User: The target is the Bacillota PTS mannose/fructose/sorbose transporter subunit IIB: MKVFRIDYRLLHGQVAFAWVNHFNINAILVANDDVVSNEMRKSALRLAKPASSKLIFKSIQDSIDAINSGVTDKYNLLIVVENISDAKKLLLAISGIEEINLGLSMKKDGSTKLANAVYADSKEIEDLKEILNNNFKIYLQQSPTDKKEYIDINLLERV
The starting 94-residue minibinder is: MSFKYRTLIDENASLEDFKKAFLYLLEQQIKAVIEDAGDDDIKDFDSNYAYELKEAYKILKQKYLDIKTASEEQLKRFIKLYKDDVKYFVKIYQ

Folding the sequences together gives this model.
């Protein structure tokens, strides 16, 4: 079972604990090209990790390779990416993911607010449309007990 | 919940209060590495898992020792040196 989440903070206290407990996650993959060579970010993320799961750092490409090789299939896996662009790169290169959580997305100049703490600029909107057009479902949800709110092309066209 | 960590970015904090807050942060990070260490079957997924934890431990222990044993002048230099580490951590937990 794989859970895919976009979160610009990657892994942080209450969110990590809630998602790990709800889905019985035993492995967390942080797919990020900066984190893999950044001991400061790794040390901060390790502090946020629930004791019940392992925390793995890989580049986007190494994450693609690991997922496609099948080595991750025996885990209840939480995949976390920092932004919508990285989500698109990973999702279009792997199989086995049907829906993705747009959890936290950072506000930038020219961003539209899609939900509480979820923003997207025009380029990110186009990336979200491309993800939807490749048969993924995208849902807004901060905590796994919150109501899932699916977004569609029509919502994205109006922003 | 993260009130202890706010001292790390407080421009008005004393050197002693900063030292206490930074040592506390480092202690928590070291404990996290120790708790994650152990025999498990993760090597198929990440063959470097144990090595990365060993390296992280060495780095964190050296930072802890540097801060703990610092003179007042050394502590001022270490605050400047580790400023980015502290800012990044607080960003995640704020």
């Amino acid at each position: 079972m794989k859970v895919f989440r976009i979160d610009y903070r990657l892994l942080h206290g209450q969110v990590a604990f809630a998602w790990v407990n709800h889905f019985n996650i035993n492995a967390i993959l942080v797919a990020n090209d900066d984190v893999v060579s950044n001991e400061m970010r790794k040390s901060a993320l390790r502090l946020a990790k629930p004791a019940s799961s392992k925390l793995i750092f890989k580049s986007i490409q190494d994450s693609i390779d690991a997922i496609n090789s099948g080595v991750t299939d025996k885990y209840n896996l939480l995949i976390v990416v920092e932004n919508i662009s990285d989500a698109k790169k990973l999702l279009l290169a792997i199989s086995g993911i049907e829906e993705i959580n747009l959890g936290l997305s950072m506000k930038k100049d020219g961003s539209t607010k899609l939900a509480n703490a979820v923003y997207a600029d025009s380029k990110e909107i186009e990336d979200l449309k491309e993800i939807l057009n490749n048969n993924f479902k995208i849902y807004l949800q901060q905590s796994p007990t919150d109501k899932k709110e699916y977004i569609d092309i029509n919502l994205l066209e109006r922003v | 919940m993260s009130f202890k960590y706010r001292t790390l970015i407080d421009e008005n904090a004393s050197l002693e209060d900063f030292k206490k807050a930074f040592l506390y942060l480092l202690e928590q990070q070291i404990k996290a590495v120790i708790e994650d260490a152990g025999d498990d079957d993760i090597k198929d997924f990440d063959s470097n898992y144990a090595y990365e934890l060993k390296e992280a431990y060495k780095i964190l222990k050296q930072k802890y020792l540097d801060i703990k044993t610092a003179s007042e002048e050394q502590l001022k230099r270490f605050i400047k040196l580790y400023k980015d580490d502290v800012k990044y951590f607080v960003k995640i937990y704020q």
Where do they meet?

Reply: The site spans the target's helix around Met40 to Leu47, a strand carrying Lys54 and Ile56, and loops around Arg9 and Tyr75. All structures and binding outcomes here are computed from modelled complexes, not measured. Each step mutates the baseline, the best binder so far.

User: Is the effect of Gln28 to Met with Phe45 to Asp positive, negative or null?

Reply: Strongly negative, by prediction. In the binder, Gln28 of helix 2 touches target Leu47, while loop residue Phe45 nestles among target Leu29, Ile56, Tyr75 and Leu77. The variant cannot be placed reliably. A charge in that greasy pocket is a plausible cause, but the mutations are not separated.

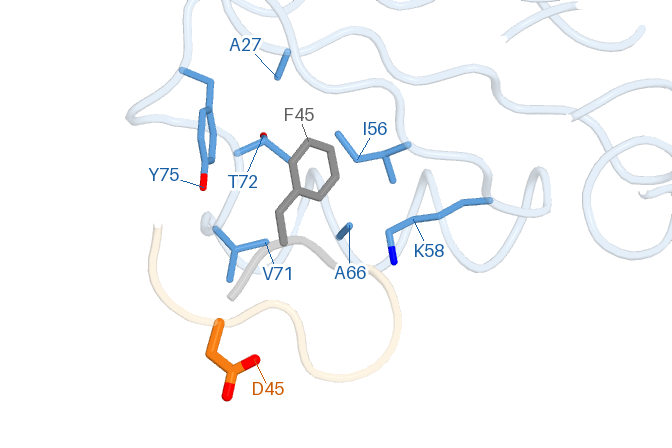
Phe45 to Asp, overlaid on the earlier pose near target Ile56 and Tyr75, with the old side chain gray, the new orange and target residues blue. These views use one predicted model apiece and draw its polar contacts as dashes; the description keeps to bonds found in a majority of the models.

User: Does Asp36 to Tyr make the binder less effective?

Reply: Yes, it is predicted to bind less well. Asp36, in helix 2, forms salt bridges with target Lys49 and Lys54. Tyrosine instead lies against Arg46 and Lys49, and binder Tyr49 loses its hydrogen bond to the target's strand. The bulky ring may disturb the local fit.

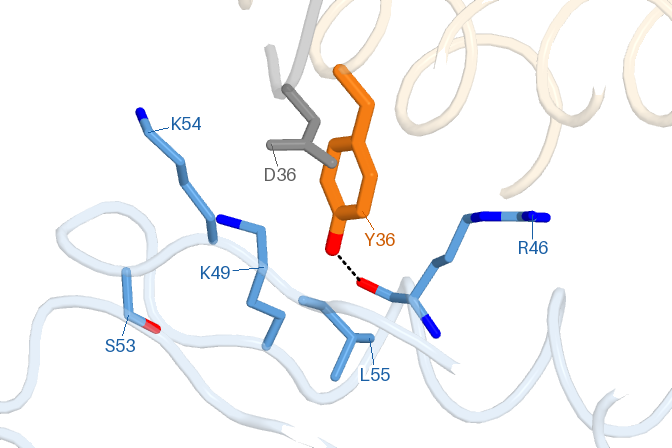
Asp36 to Tyr beside target Arg46, Lys49 and Lys54.

User: Would Tyr88 to Phe hurt how the binder sticks?

Reply: No, it is predicted to help. Tyr88, in helix 4, touches and hydrogen-bonds to target Arg41. Phenylalanine gives up that bond but reaches Leu10, Val35, Ala44 and Leu45 too. Without the hydroxyl, the ring apparently settles into a nonpolar pocket. This becomes the baseline.

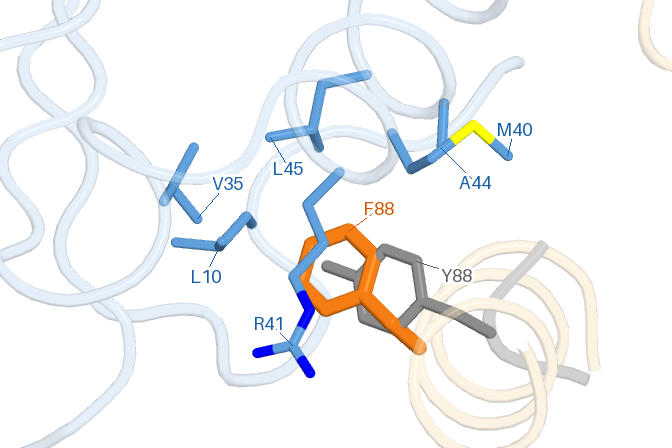
Tyr88 to Phe among target Leu10, Val35, Arg41 and Leu45.

User: I'm considering ordering Asp85 to Leu. Does it bind better or worse than the baseline?

Reply: Far worse, the prediction says. Asp85, also in helix 4, hydrogen-bonds to target Asn38, forms a salt bridge with Arg41 and touches Met40. Leucine keeps only the Met40 contact, which suggests the polar links matter.

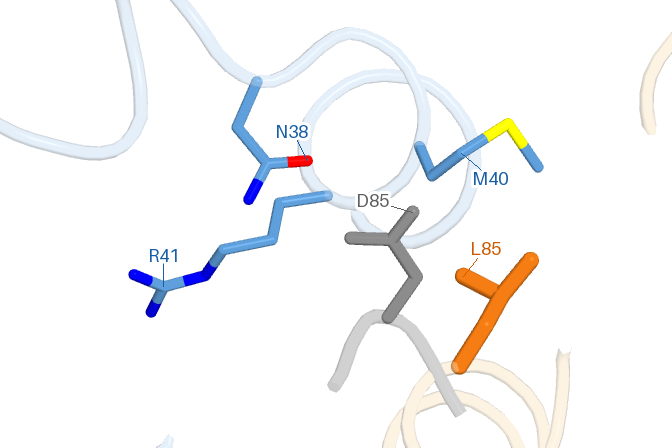
Asp85 to Leu near target Asn38, Met40 and Arg41.

User: Label Gln29 to Leu with Asp84 to Lys as gain, loss or neutral.

Reply: A predicted gain. In helix 2, Gln29 touches target Ser43, and leucine extends that to Ala44 and Leu47. Position 84, in helix 4, only grazes target Arg41 either way. Added nonpolar contact could explain the result, though neither mutation is tested alone. Both join the baseline.

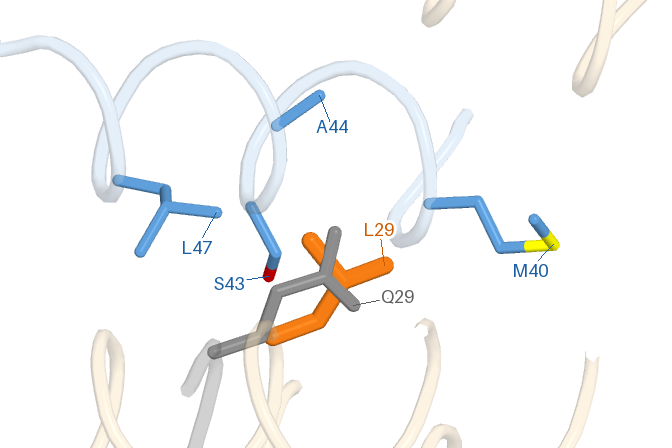
Gln29 to Leu against target Ser43, Ala44 and Leu47.

User: How does Ile42 to Asp with Phe88 to Pro affect recognition?

Reply: Predicted recognition suffers badly. Loop residue Ile42 rests on target Lys54, Ile56 and Tyr75, and Phe88 fills its pocket. With both nonpolar side chains replaced, no dependable pose emerges, and the blame cannot be divided.

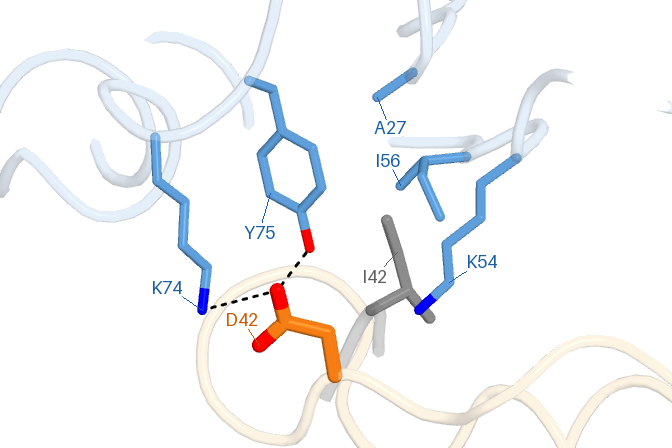
Ile42 to Asp near target Lys54, Ile56 and Tyr75.

User: Is Leu60 to Asn with Asp85 to Leu positive, negative or null?

Reply: Very negative in the model. Leu60, in helix 3, only brushes target Glu39, Met40 and Ser43, whereas Asp85 holds Asn38 and Arg41. The variant's placement is uncertain. Leu85 alone already fares poorly, so this says little about Asn60.

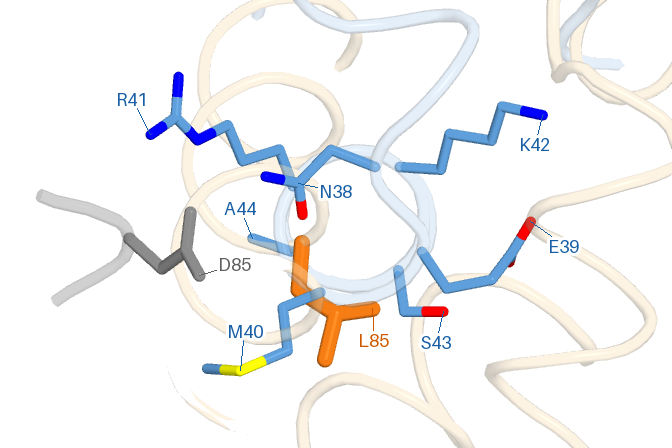
Asp85 to Leu, overlaid on the earlier pose near target Asn38 and Arg41.

User: Does Phe88 to Pro alone make the binder less effective?

Reply: Yes, computed binding falls sharply. The ring's contacts with target Leu10, Val35, Arg41, Ala44 and Leu45 vanish, and proline makes no lasting replacement. Lacking a backbone amide hydrogen, it may also distort helix 4.

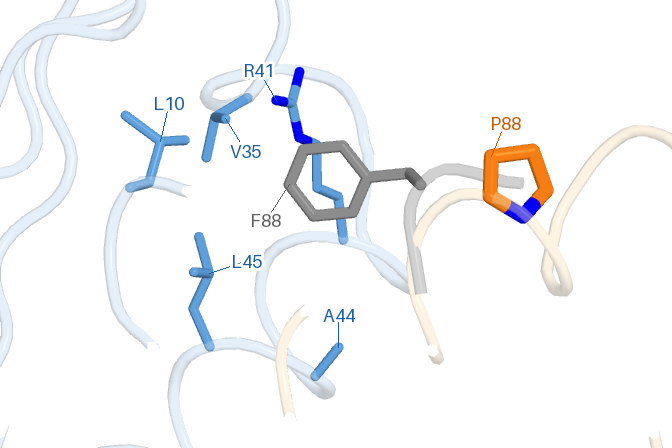
Phe88 to Pro beside target Leu10, Val35 and Leu45.

User: Would Asp85 to Thr hurt?

Reply: Yes, it is predicted to hurt a lot. Threonine touches target Met40 but loses the links to Asn38 and Arg41. A hydroxyl seems a poor substitute for the carboxylate.

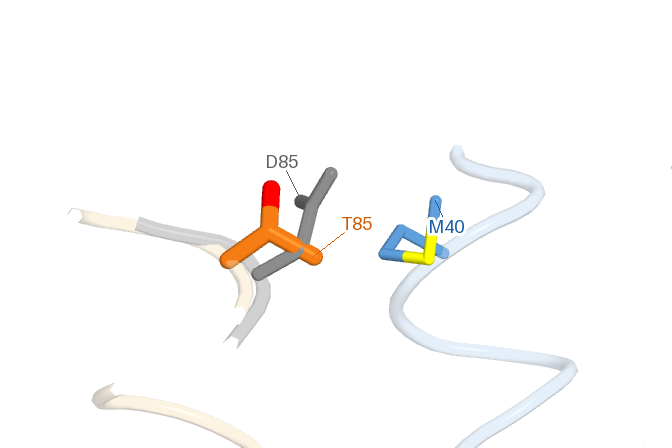
Asp85 to Thr near target Met40, with the old binder overlaid on the new pose.

User: Before I order Asp85 to Asn, is it better or worse than the baseline?

Reply: Much worse, by prediction. Asparagine is nearly aspartate's shape, yet keeps no stable contact with target Asn38, Met40 or Arg41. Alongside leucine and threonine, this points to the negative charge as the essential feature.

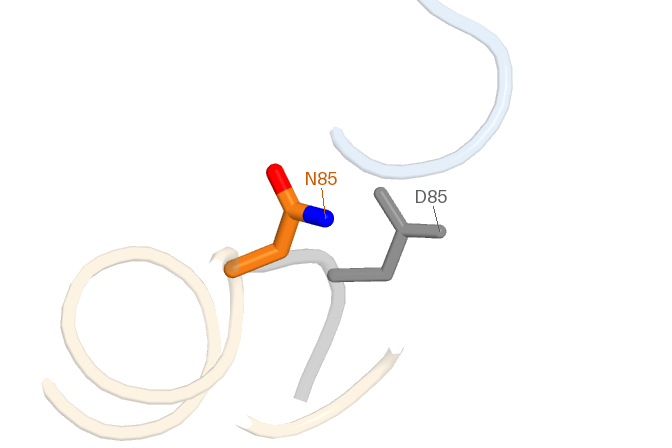
Asp85 to Asn, with the old binder overlaid on the new pose and no target residue close enough to draw.

User: Is Phe88 to Leu a gain, a loss or neutral?

Reply: A large predicted loss. Leucine touches only target Arg41, abandoning Leu10, Val35, Ala44 and Leu45. Being hydrophobic is apparently not enough without the ring's reach.

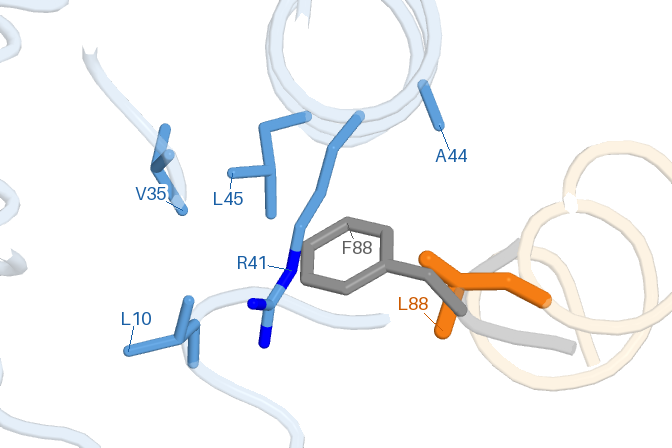
Phe88 to Leu near target Leu10, Arg41 and Leu45.

User: Help me understand what Val33 to Tyr does to recognition.

Reply: It suffers greatly in the model. Val33, in helix 2, skims target Ser43 and Arg46, while tyrosine finds no consistent contact. Binder Ala32 also loses touch with Arg46. Crowding is possible, but the contacts don't explain so large a drop.

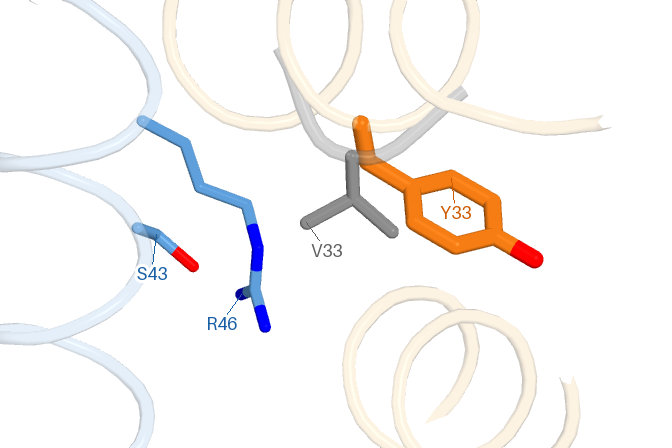
Val33 to Tyr near target Ser43 and Arg46.

User: Is the effect of Phe89 to Leu positive, negative or null?

Reply: Negative, as modelled. Phe89, in helix 4, covers target Ala44 and Leu47. Leucine scarcely reaches Ala44, probably leaving this nonpolar patch less covered.

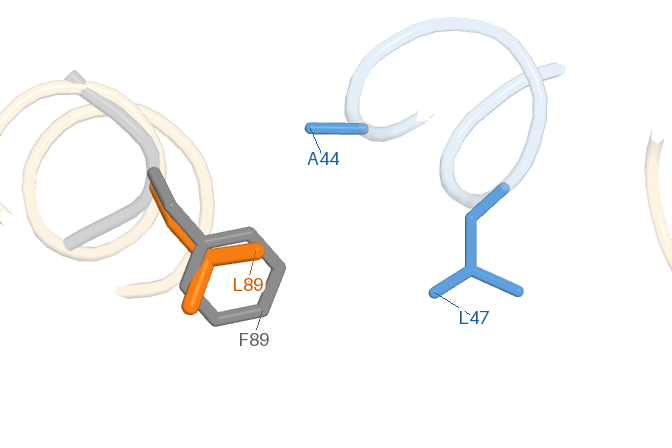
Phe89 to Leu facing target Ala44 and Leu47.

User: Does Ile92 to Phe make the binder less effective?

Reply: Yes, far less, by prediction. Ile92, near the end of helix 4, sits against target His12 and Leu45 and makes a backbone hydrogen bond to Arg9. Phenylalanine keeps the bond but trades those contacts for Arg9, suggesting it cannot fit the same space.

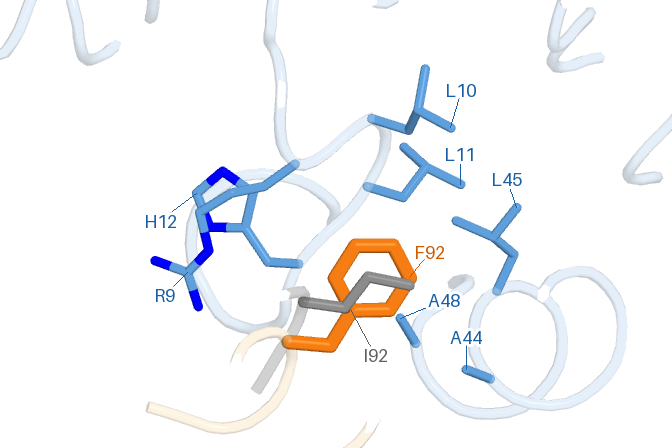
Ile92 to Phe among target Arg9, His12 and Leu45.

User: Would Tyr49 to Trp with Ile92 to Met hurt?

Reply: Yes, a heavy loss is predicted. In helix 3, Tyr49 now only grazes target Lys54 and Leu55, and tryptophan leans on Leu55. Met92 touches target Ala44 and Leu45 but loses His12 and the Arg9 bond. Binder Asp85's salt bridge also goes. Helix 4 may be unsettled, though either mutation could be responsible.

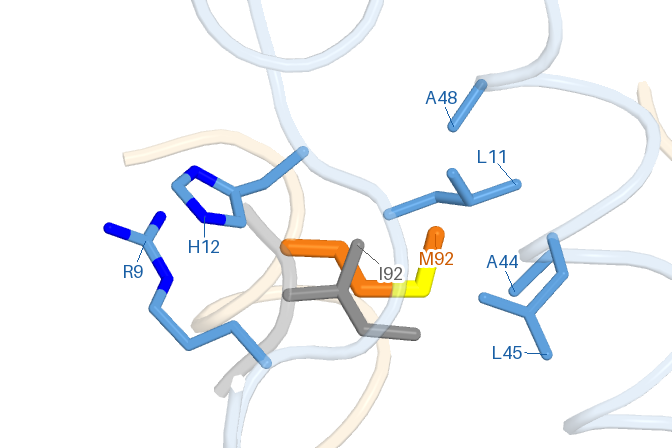
Ile92 to Met near target Arg9, His12, Ala44 and Leu45.

User: If I order Asp36 to Ser, should it bind better or worse than the baseline?

Reply: Better, the prediction says. Aspartate's remaining salt bridge, to target Lys49, disappears, and serine only brushes Arg46 and Lys49. Binder Phe45 regains a backbone hydrogen bond to target Lys58, but so do several losing variants, so the contacts leave the gain unexplained. Given the tyrosine result, small size may suit this position. Ser36 joins the baseline.

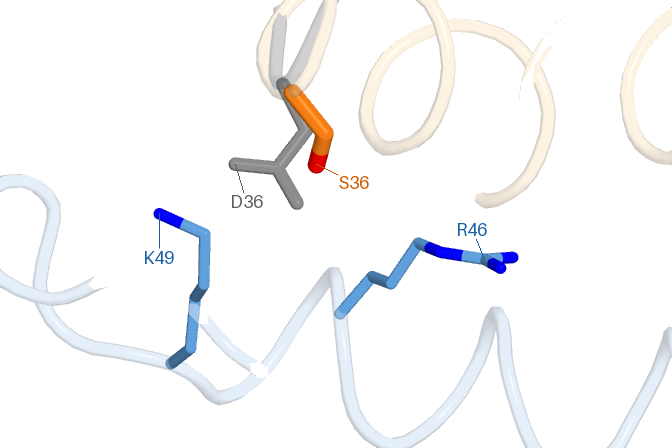
Asp36 to Ser beside target Arg46 and Lys49.

User: Label Lys63 to Phe as gain, loss or neutral.

Reply: A predicted loss. Lys63, in helix 3, lies against target Met40. Phenylalanine does not hold that contact, and binder Tyr82 loses Met40 too. A flexible chain may follow this surface better than a rigid ring.

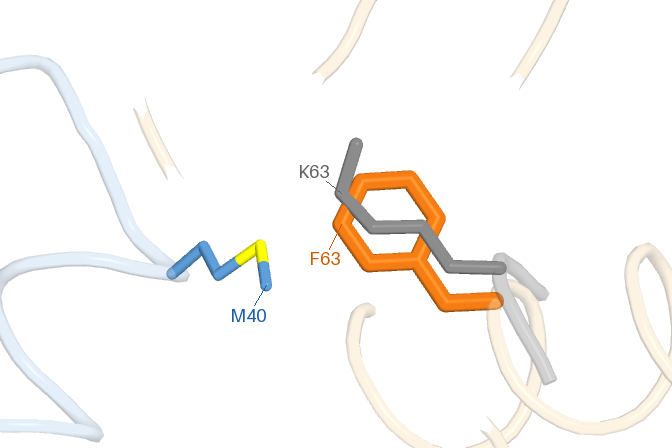
Lys63 to Phe near target Met40.

User: What does Phe45 to Met with Phe88 to Leu do to recognition?

Reply: Predicted recognition drops steeply. Met45 keeps target Thr72, Tyr75, Leu77 and the Lys58 backbone bond, but loses Leu29 and Ile56. Leu88 again touches only target Arg41. Since Leu88 alone is very damaging in the model, methionine's share is unknown.

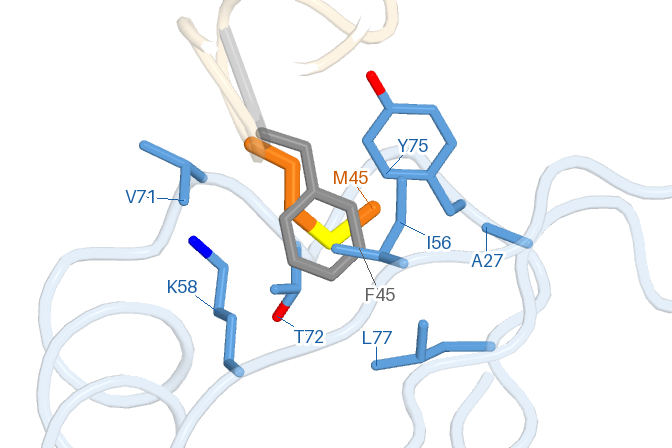
Phe45 to Met among target Ile56, Thr72, Tyr75 and Leu77.

User: Which design comes out best overall?

Reply: The one carrying Gln29 to Leu, Asp36 to Ser, Asp84 to Lys and Tyr88 to Phe. It is predicted to bind far better than the start, with a confidently modelled interface.

Its sequence is: MSFKYRTLIDENASLEDFKKAFLYLLEQLIKAVIESAGDDDIKDFDSNYAYELKEAYKILKQKYLDIKTASEEQLKRFIKLYKKDVKFFVKIYQ

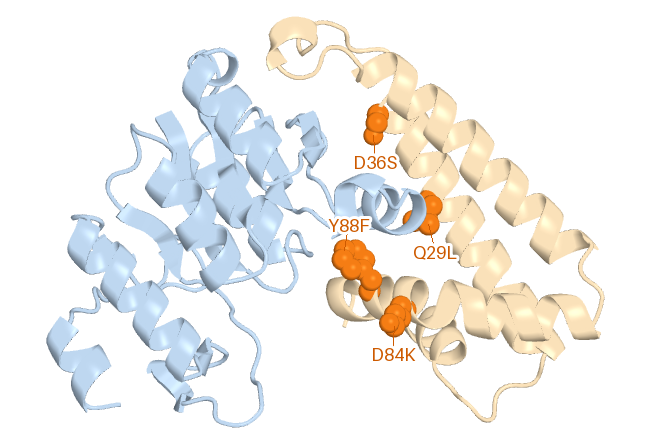
The final complex, with the target pale blue, the binder pale orange and the changed side chains as orange spheres.

User: So what does this target want from a binder?

Reply: The predictions most clearly favor a set of side chains on helix 4. These are a negative Asp85 facing target Asn38 and Arg41, Phe88 in the pocket by Leu10 and Leu45, Phe89 over Ala44 and Leu47, and a branched Ile92 against His12 and Leu45.

Elsewhere they favor a small serine at binder position 36 and Lys63 against target Met40. Binder Leu29 on the target's helix, and Ile42 and Phe45 around target Ile56 and Tyr75, also look useful, though each is changed only alongside another mutation.

They argue against removing the charge at binder position 85, shrinking the rings at 88 or 89, restoring the hydroxyl at 88, or introducing aromatic bulk at 33, 36, 63 or 92.